# Design review: an antibody Fv against a DUF559 domain-containing protein

The surface covered here is the target's C-terminal helical stretch, roughly Asp98 to Glu112, with the neighbouring strand Arg90 to Trp92, the helix residues His94 and Glu95, and a loop at Leu32 to Ala34. It mixes greasy patches (Leu108, Ile104, Ala105) with many acids (Glu27, Glu95, Asp98, Asp101, Glu106, Glu112). The target is a DUF559 domain-containing protein from Robiginitomaculaceae, and the binder is an antibody Fv.

Target sequence: MDRQTKIKLAGKLRRTQSNAEAIFWREVRGRLLAGFKFRRQVPIDKYIADFVCESIKLIVELDGHQHADAEKADMARTDVLKSKGYHVIRFWNHEVYDNLDGVIAEVLRVLEVASNREI

Structures and binding changes alike are computed by a model that scores predicted interfaces; nothing is measured. Residues are numbered sequentially along each chain.

Starting design, VH and VL: VH: EVQLVESGGGLVQPGGSLRLSCAASGFNLLFDIIHWVRQAPGKGLEWVASIFSYRGSTYYADSVKGRFTISADTSKNTAYLQMNSLRAEDTAVYYCARPGREPGRWRGFAYWGQGTLVTVSS VL: DIQMTQSPSSLSASVGDRVTITCRASQSISNYLAWYQQKPGKAPKLLIYSASTLQSGVPSRFSGSRSGTDFTLTISSLQPEDFATYYCQQYYSSRSTFGEGTKVEIK

A model of the two together, with the target as the first chain:
């Protein structure tokens, strides 16, 4: 892969990640998602979590995985976050673009289970 | 226990209308996506329409867009499929279905109703 | 829309045979593929989701795999109760689509 192609691909991947995060944030900011408070870009241990609902210790991560090395690092990251008492769920960036309803329905279900209440 | 029960199928002439119901129990329809899938006699499965009441989202297959309307009454925990301008090729068993509800990621359709038959014939 | 090309359309096999059914997606769908079993007069039953994850209560002789946009359902040792039609489904997008089905007949 030549240098110009690599630069174009990296820029596209970064914009895809940033746009997906903006779309998800728009759905959860200001307690819009069933009244739960989410924060974004939250420092926890040595990591920065994408989205956190602290009241139920839920982390939502949006991923742009490319290969097996990224999957291994994600598992290690998840293990550390779990050791701090968080439940971690992950979605691909393209899910946010292509199936936002599925993403939101799944987050609502996890919120319902973790809070022991009907929402 | 999650249950889905379709009703409203029957015999109708071409150009006619029919409304199907999908009565849900064991979960709150507001927070889940409900799908209609149909199967013509001797043929395969065809996704028809979906609704996510929480966000007000609806989706339609090209074959039914403009003729069918999916809706829900969350106070009755029931989804509906209004079918207008019916054609012979709409003859099928109509199922409603819902994704699985395990923690984590969205699943395939783990829950299906028994189906209701719609026959469009002169 | 994402097209799902399923093959074969039908097959005949003996009890104990290894059976393989394939689906190809017209574009990348990640691992958002499900497999269903349907017997005559019944609603479909979910077998596999996320390309390779076995649904609760499904026998371990069923398995799924993915290579790029190609997906495979395998029955390692066919049983008499496995006579059915099998469908793949992409649920990558909100506009889901199914393969055309594979009828499995017992010799």
């Amino acid at each position: 892969m030549d240098r110009q192609t690599k630069i174009k691909l990296a820029g596209k991947l970064r914009r895809t990640q940033s746009n997906a995060e903006a779309i998800f944030w728009r759905e959860v900011r200001g307690r819009l998602l069933a009244g739960f408070k989410f924060r974004r870009q939250v420092p926890i241990d040595k990591y920065i979590a994408d989205f956190v609902c602290e009241s139920i210790k839920l982390i939502v991560e949006l991923d742009g995985h490319q290969h097996a090395d990224a999957e291994k690092a994600d598992m290690a990251r998840t293990d550390v976050l779990k050791s701090k008492g968080y439940h971690v769920i992950r979605f691909w960036n393209h899910e946010v673009y292509d199936n936002l309803d599925g993403v939101i329905a799944e987050v609502l279900r996890v919120l319902e289970v973790a809070s022991n209440r009907e929402i | 226990e999650v249950q889905l029960v379709e009703s409203g199928g029957g015999l109708v002439q071409p150009g006619g209308s029919l409304r199907l119901s999908c009565a849900a129990s064991g979960f709150n329809l507001l927070f889940d996506i409900i799908h209609w899938v149909r199967q013509a006699p001797g043929k395969g499965l065809e996704w028809v329409a979906s609704i996510f009441s929480y966000r007000g989202s609806t989706y339609y297959a090209d074959s039914v867009k403009g003729r069918f309307t999916i809706s829900a009454d969350t106070s009755k925990n029931t989804a509906y499929l209004q079918m207008n301008s019916l054609r012979a090729e709409d003859t099928a068993v109509y199922y409603c279905a819902r994704p699985g509800r395990e923690p984590g990621r969205w699943r395939g359709f783990a829950y299906w109703g028994q189906g209701t038959l719609v026959t469009v014939s002169s | 829309d994402i097209q799902m090309t399923q093959s074969p359309s039908s097959l005949s096999a003996s009890v104990g045979d290894r059976v393989t059914i394939t689906c190809r997606a017209s574009q990348s769908i990640s691992n958002y593929l499900a497999w269903y079993q349907q017997k005559p007069g019944k609603a479909p039953k979910l077998l596999i989701y996320s390309a390779s994850t076995l649904q609760s209560g499904v026998p371990s002789r069923f398995s799924g795999s993915r290579s790029g946009t190609d997906f495979t359902l395998t029955i390692s040792s066919l049983q008499p109760e496995d006579f059915a039609t099998y469908y793949c489904q992409q649920y990558y997008s909100s506009r889901s689509t199914f393969g055309e089905g594979t009828k499995v007949e017992i010799k």

In this starting model, VH does most of the work. Phe31, Ile33 and Phe52 cover the greasy patches, Arg55 pairs with target Glu27 and Asp101, and Arg105 pairs with target Glu95. VL adds Tyr32 and Tyr92 near target His94.

## 1. VH Phe31 and Arg105

The mutations are tyrosine in place of VH Phe31 (CDR-H1) and asparagine in place of VH Arg105 (CDR-H3). Together they are predicted to be binding-neutral, so the best design so far stays as it was. Phe31 lies against target Leu108 and Ile119; Tyr31 keeps only Leu108. Arg105 forms a salt bridge with target Glu95 and a side-chain hydrogen bond to the backbone of Arg90, while uncharged Asn105 makes no lasting contact. The contacts don't explain why these losses cost so little.

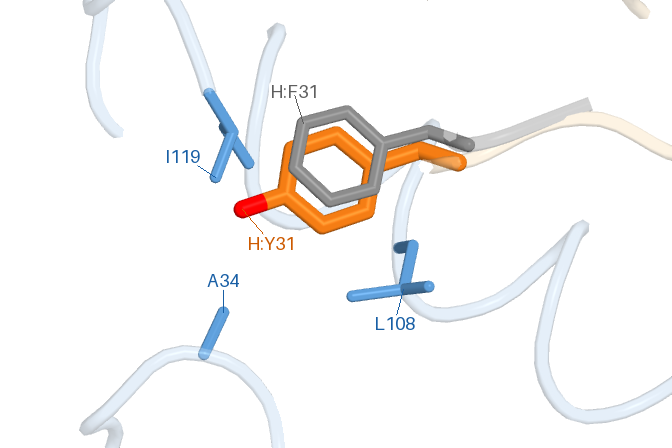
Tyrosine in place of VH Phe31 (old side chain gray, new one orange), near target Ala34, Leu108 and Ile119 (blue). Only one of the repeated predictions is pictured each time, with dashes for its possible hydrogen bonds; only those that persist from model to model count as bonds in the text.

## 2. VH Glu102 and VL Tyr92

Next come arginine in place of VH Glu102 (CDR-H3) and asparagine in place of VL Tyr92 (CDR-L3). This mutant shows no gain and no loss in predicted binding, and it is not carried forward. Tyr92 stacks against target His94 and Asp98 and hydrogen-bonds to Asp98; smaller Asn92 only grazes both. Position 102 sits at the edge of the contact with either residue. Nearby, VH Arg101 gains a salt bridge with target Glu106, which may offset the lost tyrosine contacts.

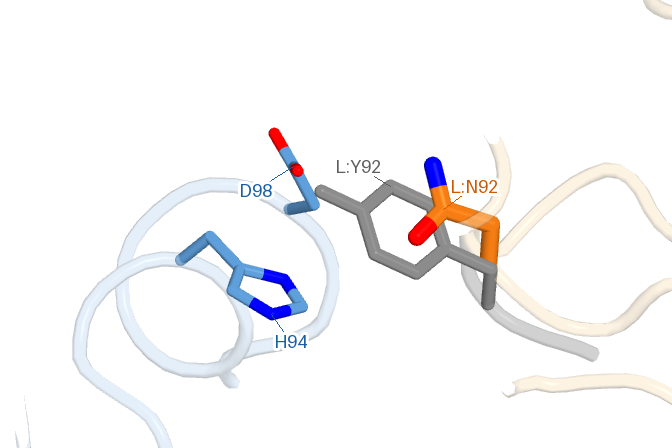
Asparagine in place of VL Tyr92, near target His94 and Asp98.

## 3. VH Phe31 and VL Ser30

Introduced into this binder, leucine in place of VH Phe31 (CDR-H1) and arginine in place of VL Ser30 (CDR-L1) are a modelled improvement for binding, and the pair becomes the best design so far. Leu31 keeps target Leu108 and Ile119 and adds Glu112. Arg30 now rests on target His94, which Ser30 scarcely reached, and VL Tyr32 gains a hydrogen bond to that histidine. A plausible reason is that both new side chains fill more of the surface, but the two mutations are not separated.

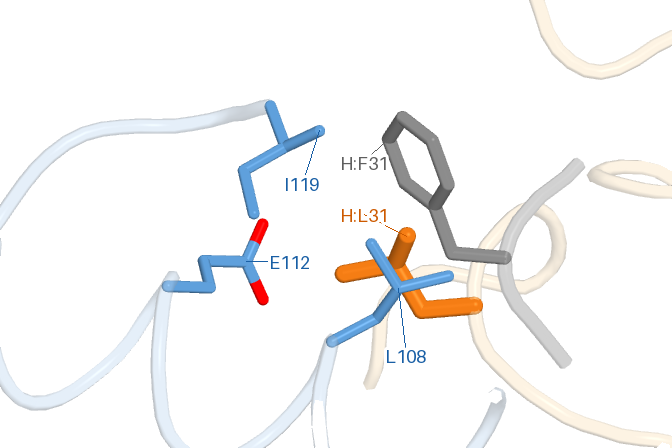
Leucine in place of VH Phe31, near target Leu108, Glu112 and Ile119.

## 4. VH Leu31, Tyr54 and Ser57

Tried together: threonine in place of VH Leu31 (CDR-H1), with phenylalanine in place of Tyr54 and tyrosine in place of Ser57 (both CDR-H2). Binding to the target drops sharply, per model, and the mutant is set aside. Thr31 gains a hydrogen bond to target Glu112 but loses its packing there. Phe54 still covers target Leu33 and Leu108, yet without a hydroxyl it cannot keep Tyr54's hydrogen bond to the backbone of Ala34. Tyr57 loses the hydrogen bond Ser57 makes to target Asp101. Lost polar contacts probably contribute, though no single mutation can be blamed.

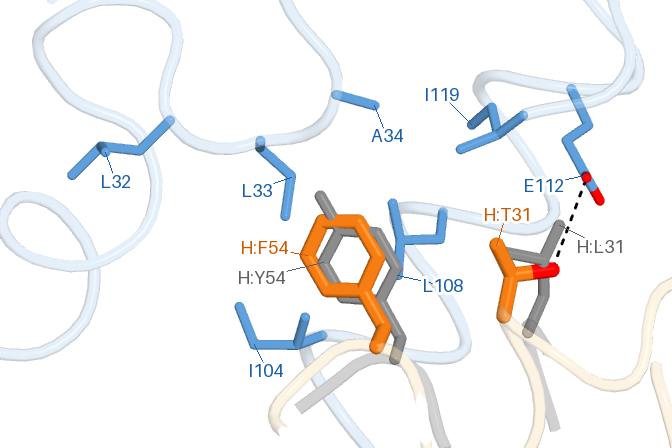
Phenylalanine in place of VH Tyr54 and threonine in place of VH Leu31, near target Leu32, Leu33, Ala34, Ile104, Leu108, Glu112 and Ile119.

## 5. VH Pro103 and Arg105, VL Ser94 and Ser96

Computed against the best design so far are glycine in place of both VH Pro103 and VH Arg105 (CDR-H3), plus glutamate in place of VL Ser94 and threonine in place of VL Ser96 (CDR-L3). The outcome is negative for predicted binding, and nothing is kept. Gly105 has no side chain to replace Arg105's packing on target Trp92 or its salt bridge with Glu95. Glu94 places a negative charge near target Asp101. Both changes look unfavorable on charge grounds, while positions 103 and 96 have little contact before or after.

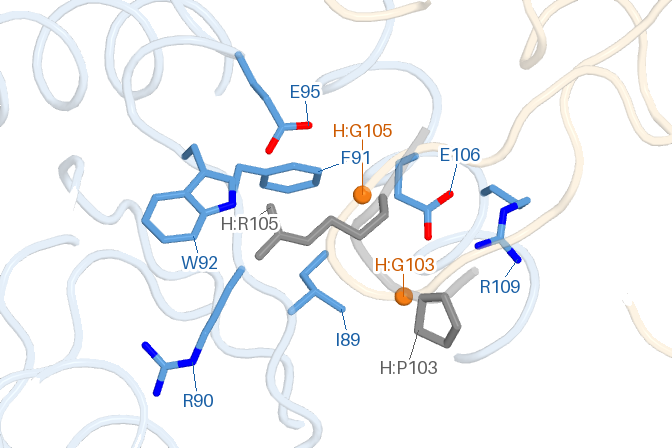
Glycine in place of VH Arg105 and VH Pro103, near target Ile89, Arg90, Phe91, Trp92, Glu95, Glu106 and Arg109.

## 6. VH Leu30 and Trp106

This mutant carries arginine in place of VH Leu30 (CDR-H1) and arginine in place of VH Trp106 (CDR-H3). Basically, the pair pushes predicted binding downward, and the best design so far stands. Arg30 hydrogen-bonds to the backbone of target Ile119. Arg106 forms a salt bridge with target Glu95, where Trp106 merely brushed Asn99. But VH Arg105 loses its own salt bridge with Glu95, and VL Tyr32 loses its hydrogen bond to His94. The likely problem is two arginines competing for one acid.

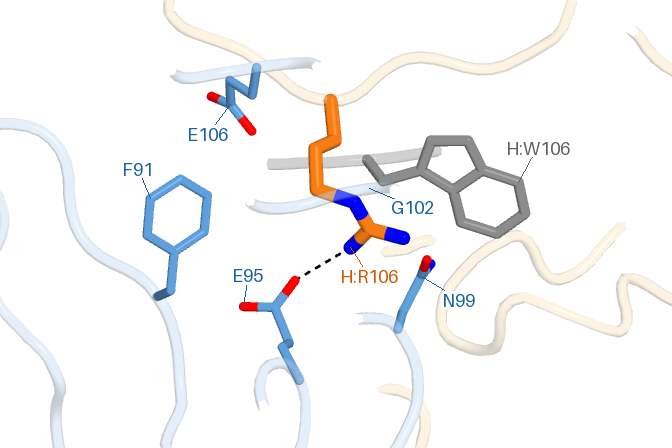
Arginine in place of VH Trp106, near target Phe91, Glu95, Asn99, Gly102 and Glu106.

## 7. VH Glu102 and Trp106

Glycine in place of VH Glu102 and arginine in place of VH Trp106, both in CDR-H3, are together a predicted loss for binding, and neither is carried forward. Arg106 again pairs with target Glu95, and also packs on Asn99 and Gly102. Arg105 is again displaced, this time to target Asp63, and VL Tyr32 again loses His94. That repeats the apparent competition for Glu95. Position 102 hardly meets the target either way.

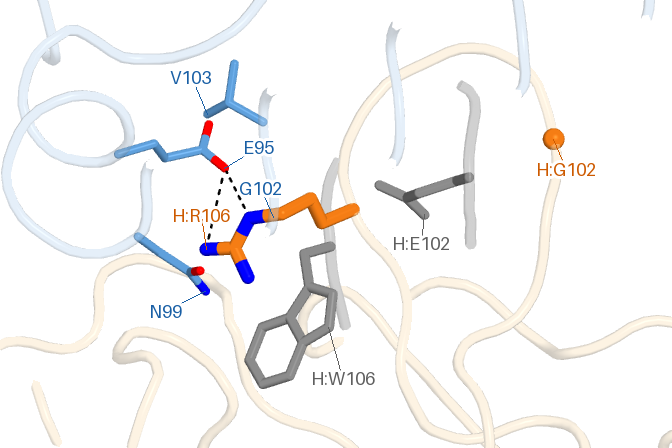
Arginine in place of VH Trp106 and glycine in place of VH Glu102, near target Glu95, Asn99, Gly102 and Val103.

## 8. VH Glu102 and Arg105, VL Ser94

The variant with glycine in place of VH Glu102, proline in place of VH Arg105 (both CDR-H3) and proline in place of VL Ser94 (CDR-L3) is a keeper: it is predicted to bind the target better and becomes the best design so far. Pro105 gives up the salt bridge with target Glu95 but settles against Phe91, Glu95, Gly102 and Val103. VL Pro94 packs on target Asn99, which Ser94 only skimmed. Broader nonpolar contact may outweigh the lost charge pair, although the three mutations are untested singly.

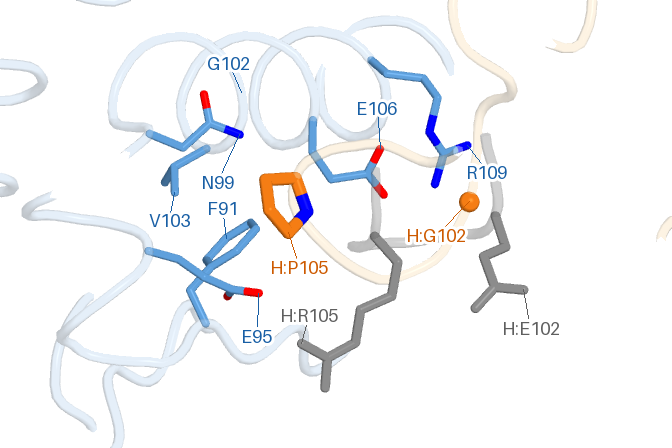
Proline in place of VH Arg105 and glycine in place of VH Glu102, with the old binder laid onto the new pose, near target Phe91, Glu95, Asn99, Gly102, Val103, Glu106 and Arg109.

## 9. VH Leu31, Phe52, Tyr54 and Pro105

Introduced into this binder are proline in place of VH Leu31 (CDR-H1), alanine in place of Phe52 and glutamate in place of Tyr54 (CDR-H2), and lysine in place of Pro105 (CDR-H3). The set is a large predicted setback for binding and is dropped. The model cannot place this mutant reliably, so new contacts cannot be read. What is at stake is clear: Phe52 covers target Asp101, Ile104 and Ala105, and Tyr54 covers Leu33 and Leu108. Alanine is too small to fill the phenylalanine's space, a probable part of the loss.

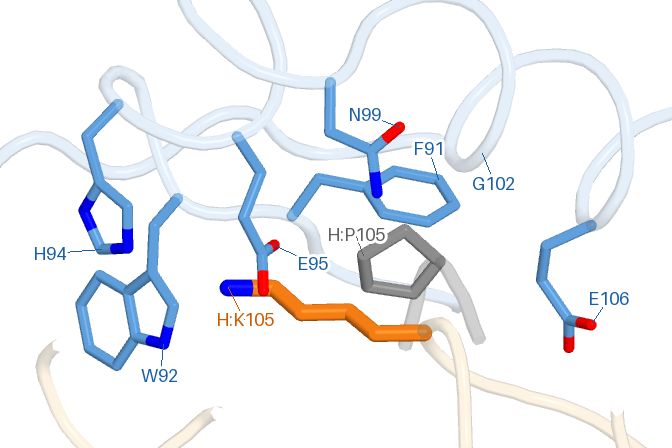
Lysine in place of VH Pro105, laid onto the earlier design's pose, near target Phe91, Trp92, His94, Glu95, Asn99, Gly102 and Glu106.

## 10. VH Ile33, Phe52 and Arg55

Tried next: valine in place of VH Ile33 (CDR-H1), with alanine in place of Phe52 and glutamine in place of Arg55 (both CDR-H2). Binding drops heavily, per model, and the best design so far is unchanged. Again there is no trustworthy placement to compare. Before the change, Arg55 bridges target Glu27 and Asp101 and packs on Leu100 and Ile104. Glutamine carries no charge, so it cannot form those salt bridges, which probably hurts alongside the loss of Phe52's bulk.

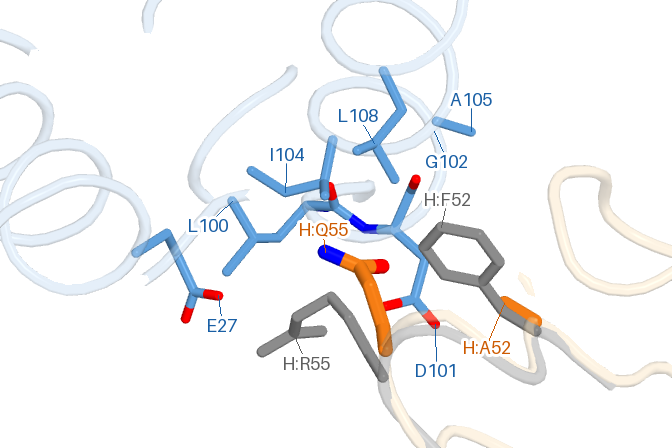
Glutamine in place of VH Arg55 and alanine in place of VH Phe52, laid onto the earlier design's pose, near target Glu27, Leu100, Asp101, Gly102, Ile104, Ala105 and Leu108.

## 11. VH Ile33, VL Arg30 and Pro94

Computed against the best design so far are asparagine in place of VH Ile33 (CDR-H1), leucine in place of VL Arg30 (CDR-L1) and histidine in place of VL Pro94 (CDR-L3). The outcome is negative for predicted binding, and the mutant is not kept. Asn33 loses Ile33's packing on target Asp101, and neighbouring Phe52 lets go of Ile104 and Ala105. Leu30 still rests on target His94, while His94 of VL loses Pro94's contact with Asn99. A polar residue at 33 probably suits this spot poorly.

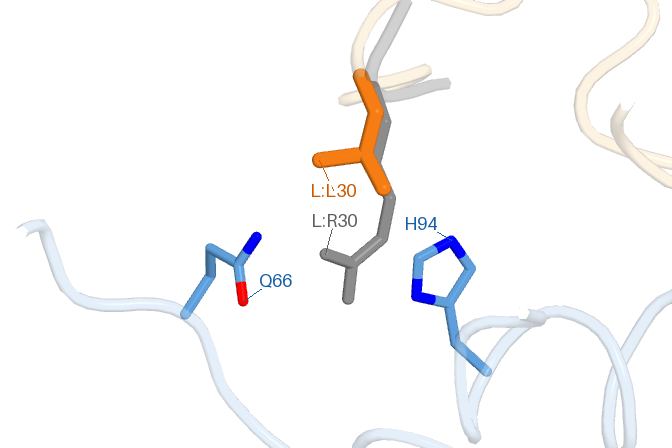
Leucine in place of VL Arg30, near target Gln66 and His94.

## 12. VH Leu31, Trp106 and Arg107, VL Tyr92

This mutant combines isoleucine in place of VH Leu31 (CDR-H1), arginine in place of Trp106 and leucine in place of Arg107 (CDR-H3), and serine in place of VL Tyr92 (CDR-L3). Basically, the set pushes predicted binding upward and becomes the best design so far. Ile31 keeps target Leu108, Glu112 and Ile119 and adds Arg109. Arg106 pairs with target Glu95, and with proline at 105 no second arginine competes for it, a likely help. Ser92 gives up Tyr92's contacts with Asp98, and Leu107 only skims Arg109. Credit stays shared.

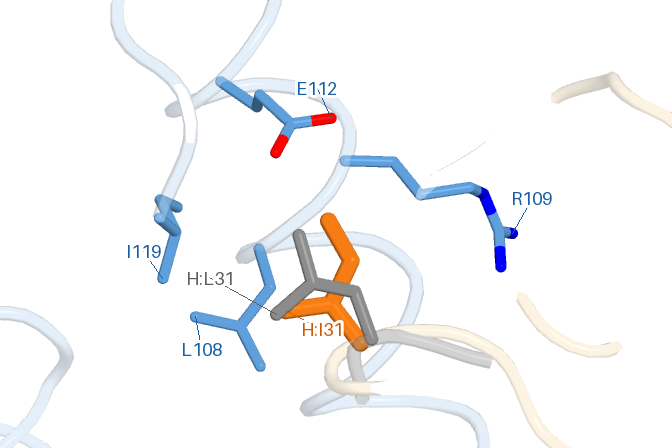
Isoleucine in place of VH Leu31, near target Leu108, Arg109, Glu112 and Ile119.

## 13. VH Ile31 and Arg106, VL Arg30

Methionine in place of VH Ile31 (CDR-H1), histidine in place of VH Arg106 (CDR-H3) and glutamine in place of VL Arg30 (CDR-L1) are together a predicted loss for binding, so the best design so far stands. Met31 loses target Arg109 but keeps the other three neighbours. His106 only grazes Asn99 and Gly102, and the salt bridge with Glu95 is gone, probably the costliest change. Gln30 still lies on target His94.

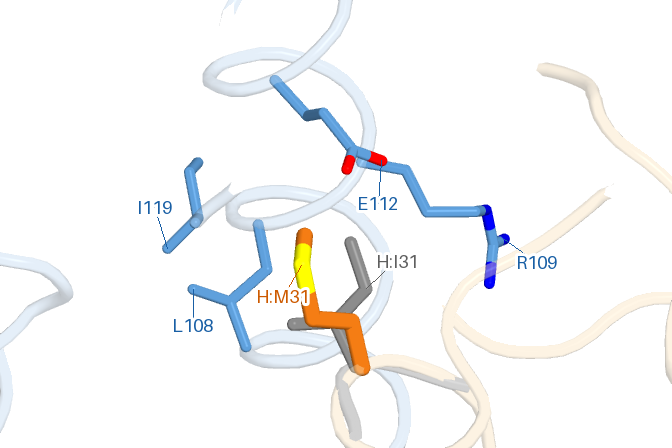
Methionine in place of VH Ile31, near target Leu108, Arg109, Glu112 and Ile119.

## 14. VH Gly104 and Ala110

The variant with asparagine in place of VH Gly104 and glycine in place of VH Ala110, both in CDR-H3, shows no gain and no loss in predicted binding, and it is not adopted. Asn104 packs on target Glu106 and its backbone hydrogen-bonds there. Position 110 has no lasting contact before or after. Elsewhere, VH Asp32 loses its salt bridge with target Arg109, which may cancel the gain.

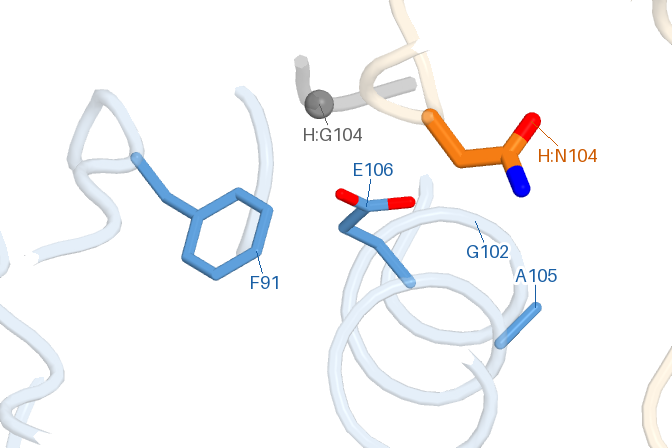
Asparagine in place of VH Gly104, near target Phe91, Gly102, Ala105 and Glu106.

## The best design and what this target wants

The best design overall is the mutant from trial 12, predicted to bind far better than the starting design, with a confidently modelled interface. Whether it binds in reality is unknown.

Final design, VH and VL: VH: EVQLVESGGGLVQPGGSLRLSCAASGFNLLIDIIHWVRQAPGKGLEWVASIFSYRGSTYYADSVKGRFTISADTSKNTAYLQMNSLRAEDTAVYYCARPGRGPGPRLGFAYWGQGTLVTVSS VL: DIQMTQSPSSLSASVGDRVTITCRASQSIRNYLAWYQQKPGKAPKLLIYSASTLQSGVPSRFSGSRSGTDFTLTISSLQPEDFATYYCQQYSSPRSTFGEGTKVEIK

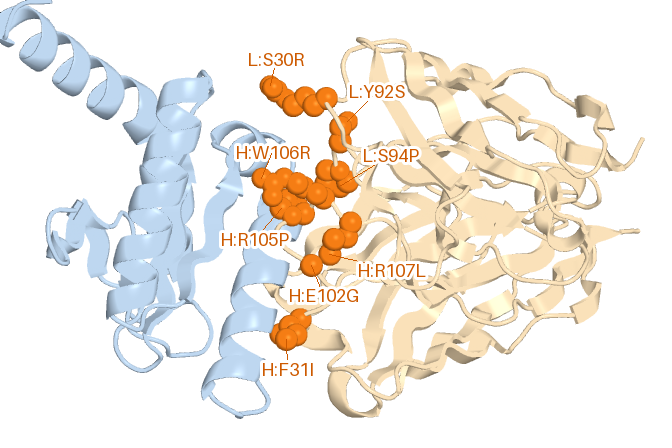
The whole final complex, with the target pale blue, the binder pale orange and the side chains that differ from the start shown as orange spheres.

The predictions favor a VH-led interface. At VH 31, facing target Leu108 and Ile119, leucine and then isoleucine appear in the improved designs, while sets with threonine, proline or methionine lose. At VH 33 and 52, keep isoleucine and phenylalanine: every set that shrinks Phe52 to alanine fares far worse, as does the one with valine at 33, and asparagine at 33 also comes with a loss. Keep Tyr54 for its hydroxyl and ring, and Arg55 for its charge against Glu27 and Asp101.

In CDR-H3, one positive charge facing target Glu95 seems enough. Arginine at 106 accompanies losses beside Arg105 but a gain beside Pro105, so judge these positions together. In VL, keep Tyr32, which holds His94 and Glu95, and prefer arginine at 30. Avoid adding acids near Asp101. Since nearly all these mutations were tried in groups, each preference is a lead to test singly, not a settled rule.